# Shaping a minibinder against a lipoprotein

An arginine projects from a loop of the target, a lipoprotein, just ahead of a helix that carries two alanines among longer, mostly polar side chains. A 64-residue minibinder is modelled against this site, which it meets with two helices and the loop between them.

Target sequence: MRRTGALLFCLLLAGCDQPNATQLMTETGRQLQRTIDANPARGECEDIAKGREWLSHSARKRLEEKGCQFVLRSATETNFEQTAVYHTSMTMVCGSIVGKSFTGSEIRRRFIYSPEERELVIEPMSPNDKTRFEQRKTLAQLQADFERQQLQYCK

Starting binder: NEELKQIILDEYEIIADAKFSELIRLIKAIPNSSKKAKKRVNEVYDAQKERLDKIRDKLLEAVS

Backbone model:
Amino acid sequence: MRRTGALLFCLLLAGCDQPNATQLMTETGRQLQRTIDANPARGECEDIAKGREWLSHSARKRLEEKGCQFVLRSATETNFEQTAVYHTSMTMVCGSIVGKSFTGSEIRRRFIYSPEERELVIEPMSPNDKTRFEQRKTLAQLQADFERQQLQYCK
Amino acid sequence: NEELKQIILDEYEIIADAKFSELIRLIKAIPNSSKKAKKRVNEVYDAQKERLDKIRDKLLEAVS
Repeated sequence: MRRTGALLFCLLLAGCDQPNATQLMTETGRQLQRTIDANPARGECEDIAKGREWLSHSARKRLEEKGCQFVLRSATETNFEQTAVYHTSMTMVCGSIVGKSFTGSEIRRRFIYSPEERELVIEPMSPNDKTRFEQRKTLAQLQADFERQQLQYCK
Repeated sequence: NEELKQIILDEYEIIADAKFSELIRLIKAIPNSSKKAKKRVNEVYDAQKERLDKIRDKLLEAVS
């Protein structure tokens, strides 16, 4: 019911075939869940952590050795910040996420969501941020591509 | 032979990281909204990627 006037206005002007900002934010959240769940590094980090409330020194060391301090543990703990819809050469949703790692540390990443491609890219900051389709690329190559996309779509 | 391929890939990663790190600094220095700068960045990115991909592939082919 929030922003009822804005929703009604959008329906009258844009029609039903154009997503509004609220729909795009909902889609972004859904894609974030899919991206976190599909991270190839997640399974090993989950196995080491085993859902423990308390981490032993050896478990924490094992998590860190595998880079699990850079792996988001849950989409439900992750919040959006400074998120907006940009209409450049393509419509994109850009912003930041803040969540928790498998070691409990804070993870802050920028992101870009493409509604047309149904693809969400999270800023790569470690090798564990590679998708299964990016394993042949170096981290710096992914970071450079991300910065290029930020420049092109989110400015 | 597989060990030699891995050594080549490790050295390629060091070289590629250095080149892409320089590109990241260039991109971050570009102000908002310059369409000409955005186009130039895409051209430099594509050229760098193509050059490095060719180097990697040529080296791996030579040891296969």

Every structure and outcome here comes from computation, and none from an assay. Each trial edits the parent sequence, the best design up to that point, and is compared with it. All edits are in the binder, and every residue numbered above 100, including the loop arginine R136, belongs to the target.

## The central patch and its rim

### Trial 1. What happens with E13->Y and I24->E in the first helix and Y45->H in the second?

Result: The combination is predicted to be severely damaging. In the parent, E13 rests on target T138, I24 on Q143, A144 and E147, and Y45 on A144, D145 and R148. The variant has no reliable modelled placement. A glutamate at 24 would bring negative charge beside E147, and histidine covers less surface than tyrosine, but no single edit can be blamed.

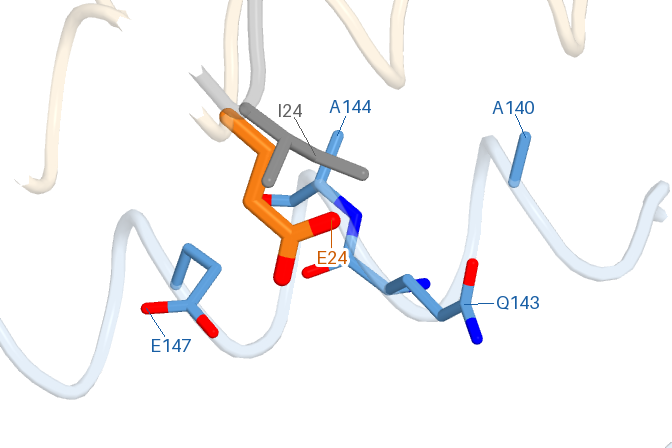
I24->E is overlaid on the parent's pose near target A140, Q143, A144 and E147, with the old side chain gray, the new one orange and target residues blue. These views use one predicted model apiece and draw its polar contacts as dashes; the description keeps to bonds found in a majority of the models.

### Trial 2. How does D17->R, in the first helix, affect the design?

Result: Predicted affinity falls sharply. D17 hydrogen-bonds to target T138 and lies against T138 and A140, whereas the arginine variant cannot be placed with confidence. A short acid suits a threonine hydroxyl near the start of a helix. A long, positive side chain probably fits that spot poorly.

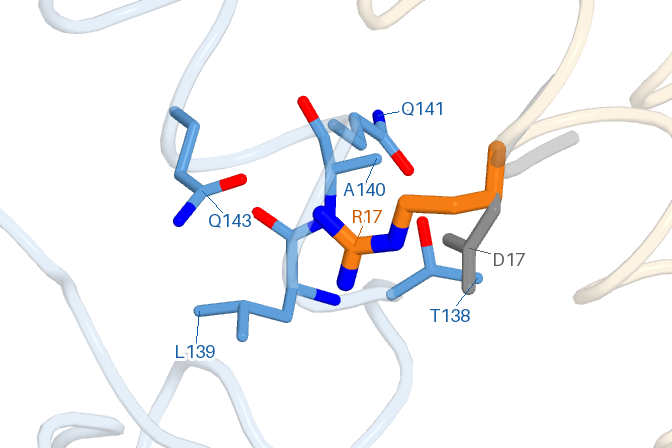
D17->R is overlaid on the parent's pose near target T138, A140 and Q141.

### Trial 3. What about F20->R, one turn further along?

Result: This is a large predicted loss. The F20 ring covers target A140, Q141 and A144, and with arginine the model finds no convincing complex. The two alanines likely favor a flat, largely nonpolar partner, and they offer nothing to balance a charge.

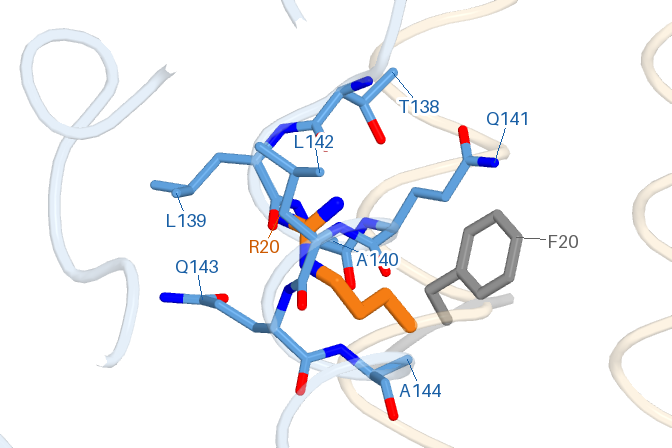
F20->R is overlaid on the parent's pose near target A140, Q141 and A144.

### Trial 4. What follows from K28->G in the first helix with N42->D and K49->F in the second?

Result: The set is expected to reduce affinity greatly. In the parent, K28 forms a salt bridge with target E147, N42 hydrogen-bonds to R148, and K49 only grazes Q141. The variant's arrangement is uncertain. Glycine removes the bridge and tends to loosen a helix, which may outweigh any attraction between D42 and R148, though the edits are not separated.

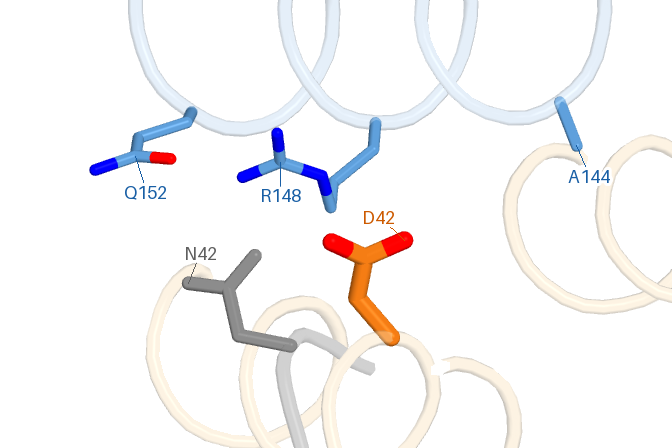
N42->D is overlaid on the parent's pose near target A144, R148 and Q152.

## The target's loop and the binder's loop

### Trial 5. How does the design respond to R56->Y, late in the second helix?

Result: The edit is predicted to be advantageous. Binder R56 sits close to target R136, one positive charge beside another, while Y56 packs against that arginine. The gain plausibly comes from removing the repulsion and supplying a ring, a common partner for arginine's flat charged group. This variant becomes the parent sequence.

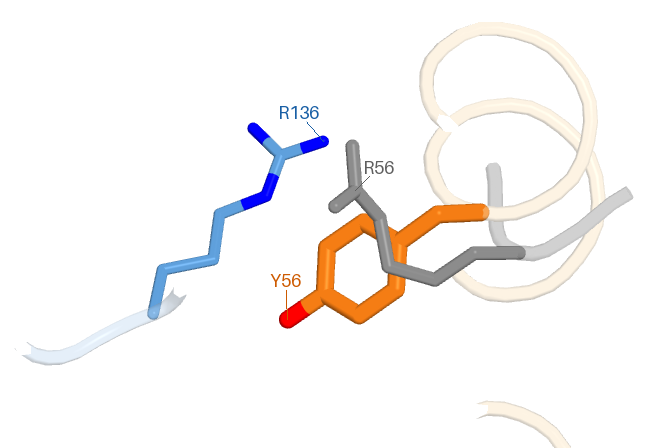
R56->Y is shown beside target R136.

### Trial 6. What comes of K28->Q in the first helix and N32->T in the binder's loop?

Result: The pair is predicted to be tolerated, with essentially no change. Q28 still lies against target E147, with a hydrogen bond in place of the salt bridge. T32 gives up the contact N32 makes with target K155, but binder S33 takes it over. These exchanges appear to balance, and the parent sequence is kept.

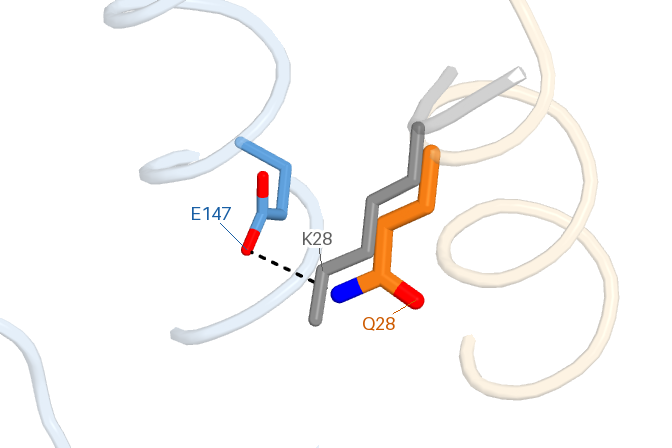
K28->Q is shown beside target E147.

### Trial 7. And I27->V in the first helix with N32->H in the loop?

Result: Predicted affinity drops steeply. I27 nestles among target E147, R148 and L151, N32 touches K155, and the edited binder has no dependable position on the target. Valine is a carbon shorter and may leave a gap. Since position 32 has just changed without apparent cost, suspicion leans toward V27, although histidine could bring problems of its own.

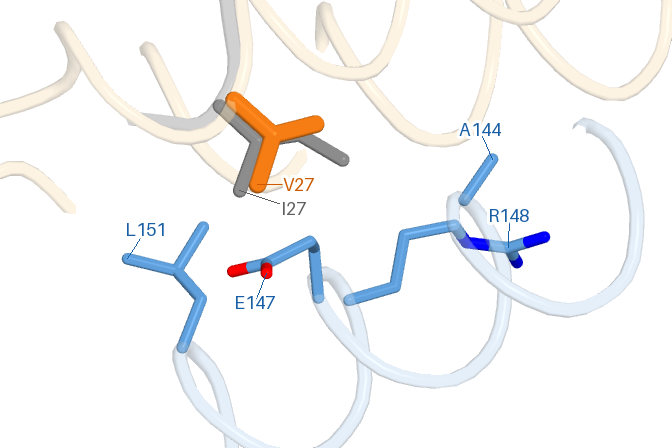
I27->V is shown among target A144, E147, R148 and L151.

### Trial 8. What is the effect of F20->Y in the first helix with I30->A in the loop?

Result: Together they are predicted to be highly damaging. Tyrosine adds a hydroxyl to the ring that covers target A140, Q141 and A144, and alanine trims a side chain that touches L151 in the starting design. No trustworthy complex emerges, and the contacts do not explain so large an effect.

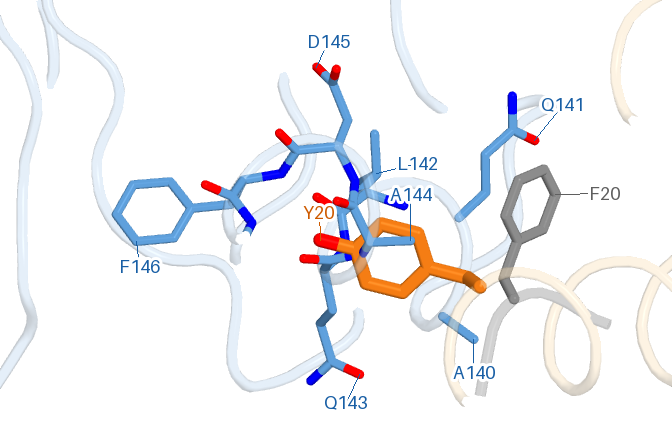
F20->Y is overlaid on the parent's pose near target A140, Q141 and A144.

## Along the binder's first helix

### Trial 9. What do E13->K and F20->Y in the first helix do alongside N32->T in the loop?

Result: The three give a predicted gain. E13 touches only target T138, while K13 also lies along R136 and hydrogen-bonds to the backbone of Q135, despite coming near the like charge of K130. Y20 keeps the ring's contacts with A140, Q141 and A144 and adds a hydrogen bond to Q141. T32 merely brushes L151 and K155, and binder N42 stops packing against R148.

The new hydrogen bonds may account for the gain, but no edit is isolated. Tyrosine at 20 is evidently acceptable in this company, unlike in trial 8. All three edits pass into the parent sequence.

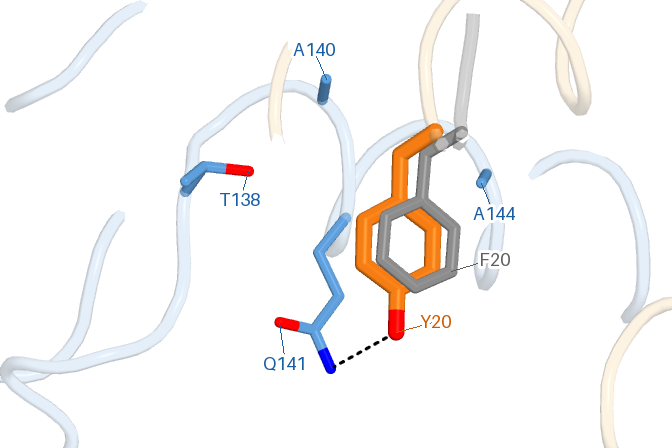
F20->Y is shown with target T138, A140, Q141 and A144.

### Trial 10. How do I24->L in the first helix and I30->A in the loop fare?

Result: They are expected to enhance affinity. In this parent, I24 touches target A140, Q143 and A144, and L24 trades A140 for E147. I30 has no steady target contact here, and A30 only skims L151. Nearby, binder I27 gains A144 and T32 settles on L151, while Y20 leaves A144 and K28 loses its salt bridge to E147.

Leucine's different branching may let the helices seat better, though the credit belongs to the pair. Both edits are carried forward. The parent sequence now contains both edits of trial 8, so their predicted effect depends on the surrounding sequence.

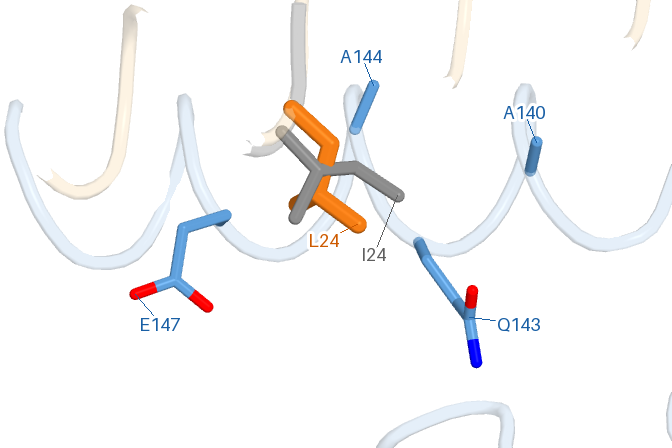
I24->L is shown with target A140, Q143, A144 and E147.

## The flanks of the site

### Trial 11. What does D53->Q do in the second helix?

Result: Predicted affinity falls a long way. D53 forms a salt bridge with target R136, and the glutamine variant yields no credible placement. Glutamine can hydrogen-bond but is neutral and longer, which suggests that a short acid matters beside this arginine.

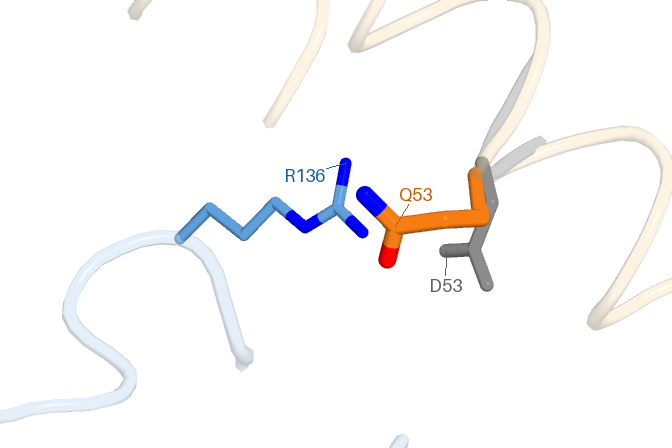
D53->Q is overlaid on the parent's pose beside target R136.

### Trial 12. What about A16->W and I27->L in the first helix with D57->N in the second?

Result: A heavy predicted loss follows. In the parent, A16 scarcely reaches target T138, I27 fits against A144, E147 and R148, and D57 makes another salt bridge to R136. The variant's binding mode is unresolved. Neutralizing D57 echoes trial 11, but crowding by tryptophan or a changed shape at 27 could also be responsible.

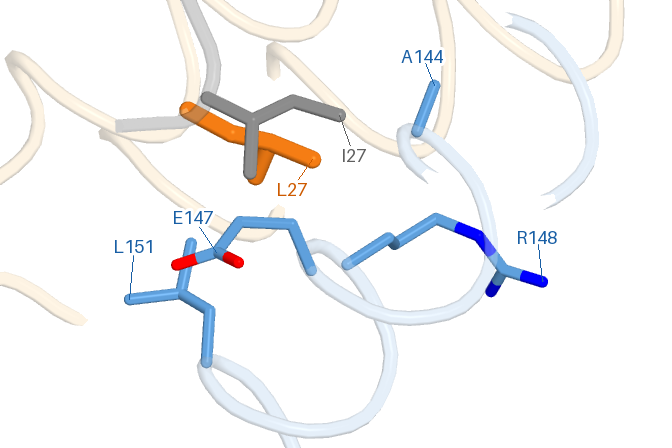
I27->L is overlaid on the parent's pose near target A144, E147, R148 and L151.

### Trial 13. What happens with K13->I, L24->F and K28->E, all in the first helix?

Result: These edits are expected to reduce affinity markedly. Isoleucine cannot make K13's side-chain hydrogen bond to the target backbone at Q135. Phenylalanine adds bulk where L24 meets Q143, A144 and E147, and E28 puts an acid where K28 touches E147. With no confident model of the complex, any of these could be the cause.

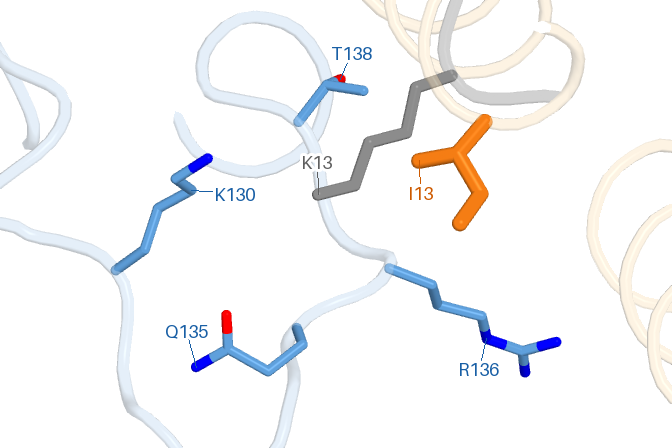
K13->I is overlaid on the parent's pose near target K130, Q135, R136 and T138.

### Trial 14. How do Y12->N in the first helix and N42->Q in the second turn out?

Result: The pair is predicted to be strongly damaging. In the parent, Y12 leans on target R136 and N42 hydrogen-bonds to R148 and Q152. The variant cannot be positioned reliably. Losing the ring may uncover R136, and glutamine's extra carbon may push the amide out of register, but their shares are unknown.

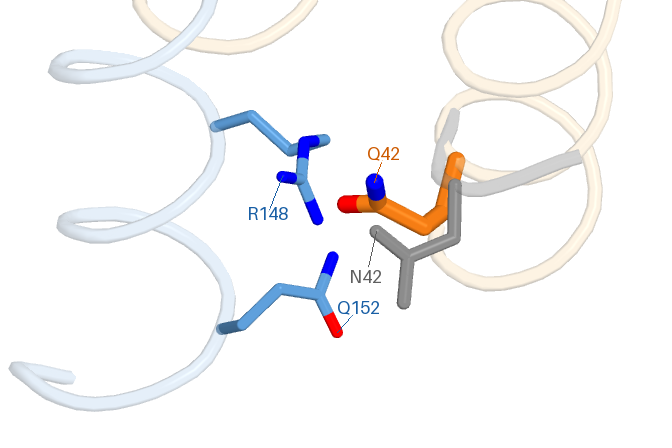
N42->Q is overlaid on the parent's pose near target R148 and Q152.

### Trial 15. What is the effect of Y56->F in the second helix?

Result: Predicted affinity plunges. Y56 packs on target R136, and removing just its hydroxyl leaves no convincing complex. That hydroxyl has no identified hydrogen bond to the target, so the contacts leave the result unexplained. Tyrosine's polarity may simply suit these charged surroundings better.

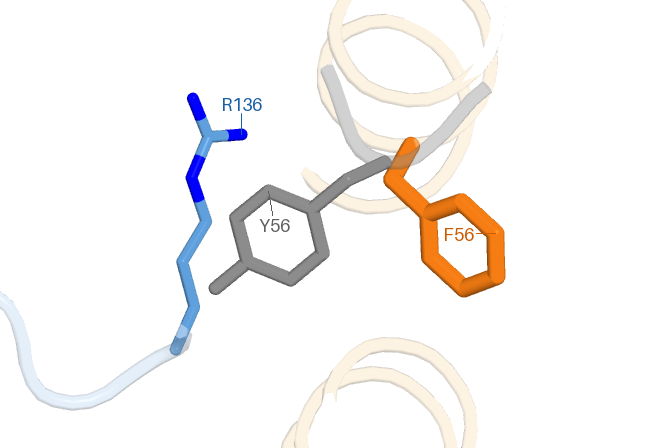
Y56->F is overlaid on the parent's pose beside target R136.

## The middle of the target's helix

### Trial 16. What does L24->A do in the first helix?

Result: It brings a large predicted loss. L24 spans target Q143, A144 and E147, but A24 reaches only A144. Binder I27 shifts from A144 to L151, K28 approaches the like-charged target R110, and binder D46 gains a salt bridge to R148. That bridge apparently cannot make up for the missing bulk at the center.

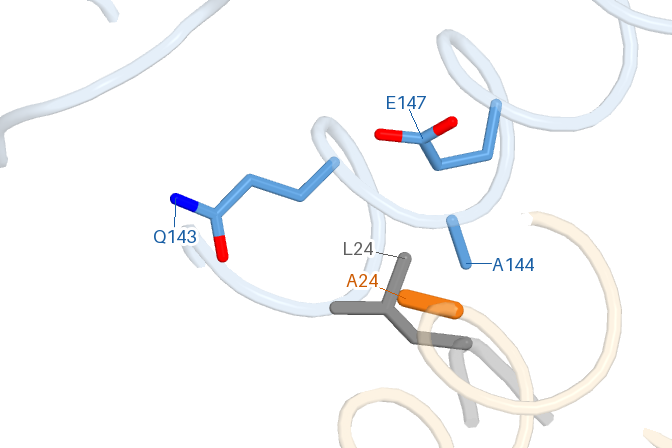
L24->A is shown with target Q143, A144 and E147.

### Trial 17. And L24->A combined with V41->Y in the second helix?

Result: This too is expected to reduce affinity substantially. Beyond shrinking position 24, it puts a large ring where V41 meets target L151, and no dependable arrangement is found. Tyrosine does not rescue the alanine, but since L24->A alone is predicted to be damaging, its own effect is unclear.

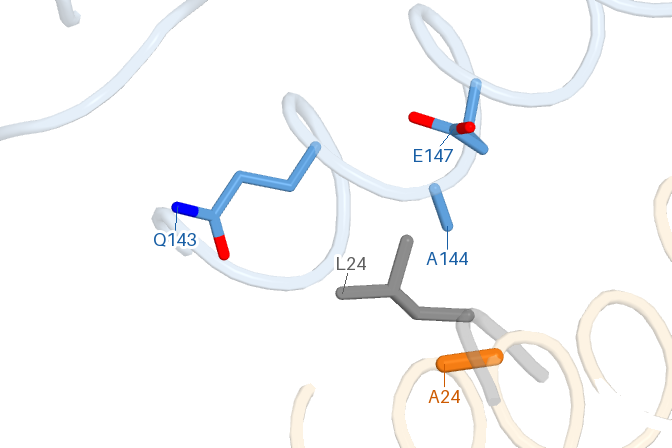
L24->A is overlaid on the parent's pose near target Q143, A144 and E147.

## The whole interface

The best design overall comes from trial 10 and carries E13->K, F20->Y, I24->L, I30->A, N32->T and R56->Y. Its interface is modelled with confidence, and its predicted gain over the start is large.

Final binder: NEELKQIILDEYKIIADAKYSELLRLIKAAPTSSKKAKKRVNEVYDAQKERLDKIYDKLLEAVS

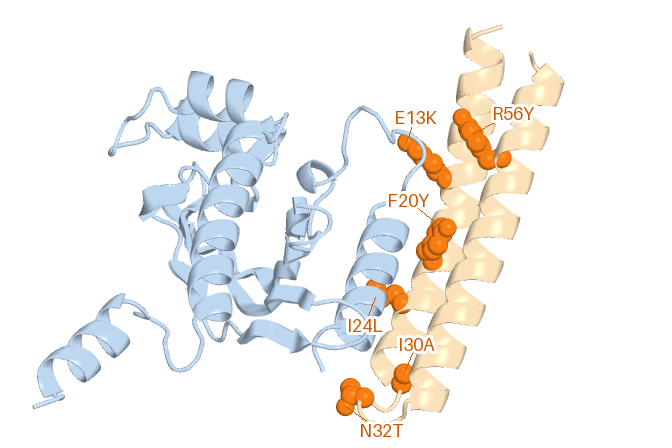
The final complex shows the target in pale blue and the binder in pale orange, with side chains that differ from the start as orange spheres.

The predictions favor surrounding target R136 with acids and tyrosines. Binder D53 and D57 form the salt bridges, while L9, Y12, K13 and Y56 pack against the arginine. Single edits support D53 and Y56 most directly, and argue against glutamine at 53 and arginine or phenylalanine at 56. Beside target T138, they prefer the short D17 to arginine.

On the target's helix, the predictions favor a ring at binder position 20 and a medium-sized aliphatic side chain at 24, with arginine at 20 and alanine at 24 to be avoided. I27 and Y45 help cover target A144 and R148, N42 hydrogen-bonds to R148 and Q152, and T32, K38 and V41 meet L151. These positions are changed only in combinations, or not at all, so their individual needs are less certain.

At the rim, the predictions allow more freedom: lysine or glutamine at 28, asparagine or threonine at 32 and, in the right context, alanine at 30. Overall, they favor snug packing over the target's alanines and negative charge with tyrosine rings around its loop arginine.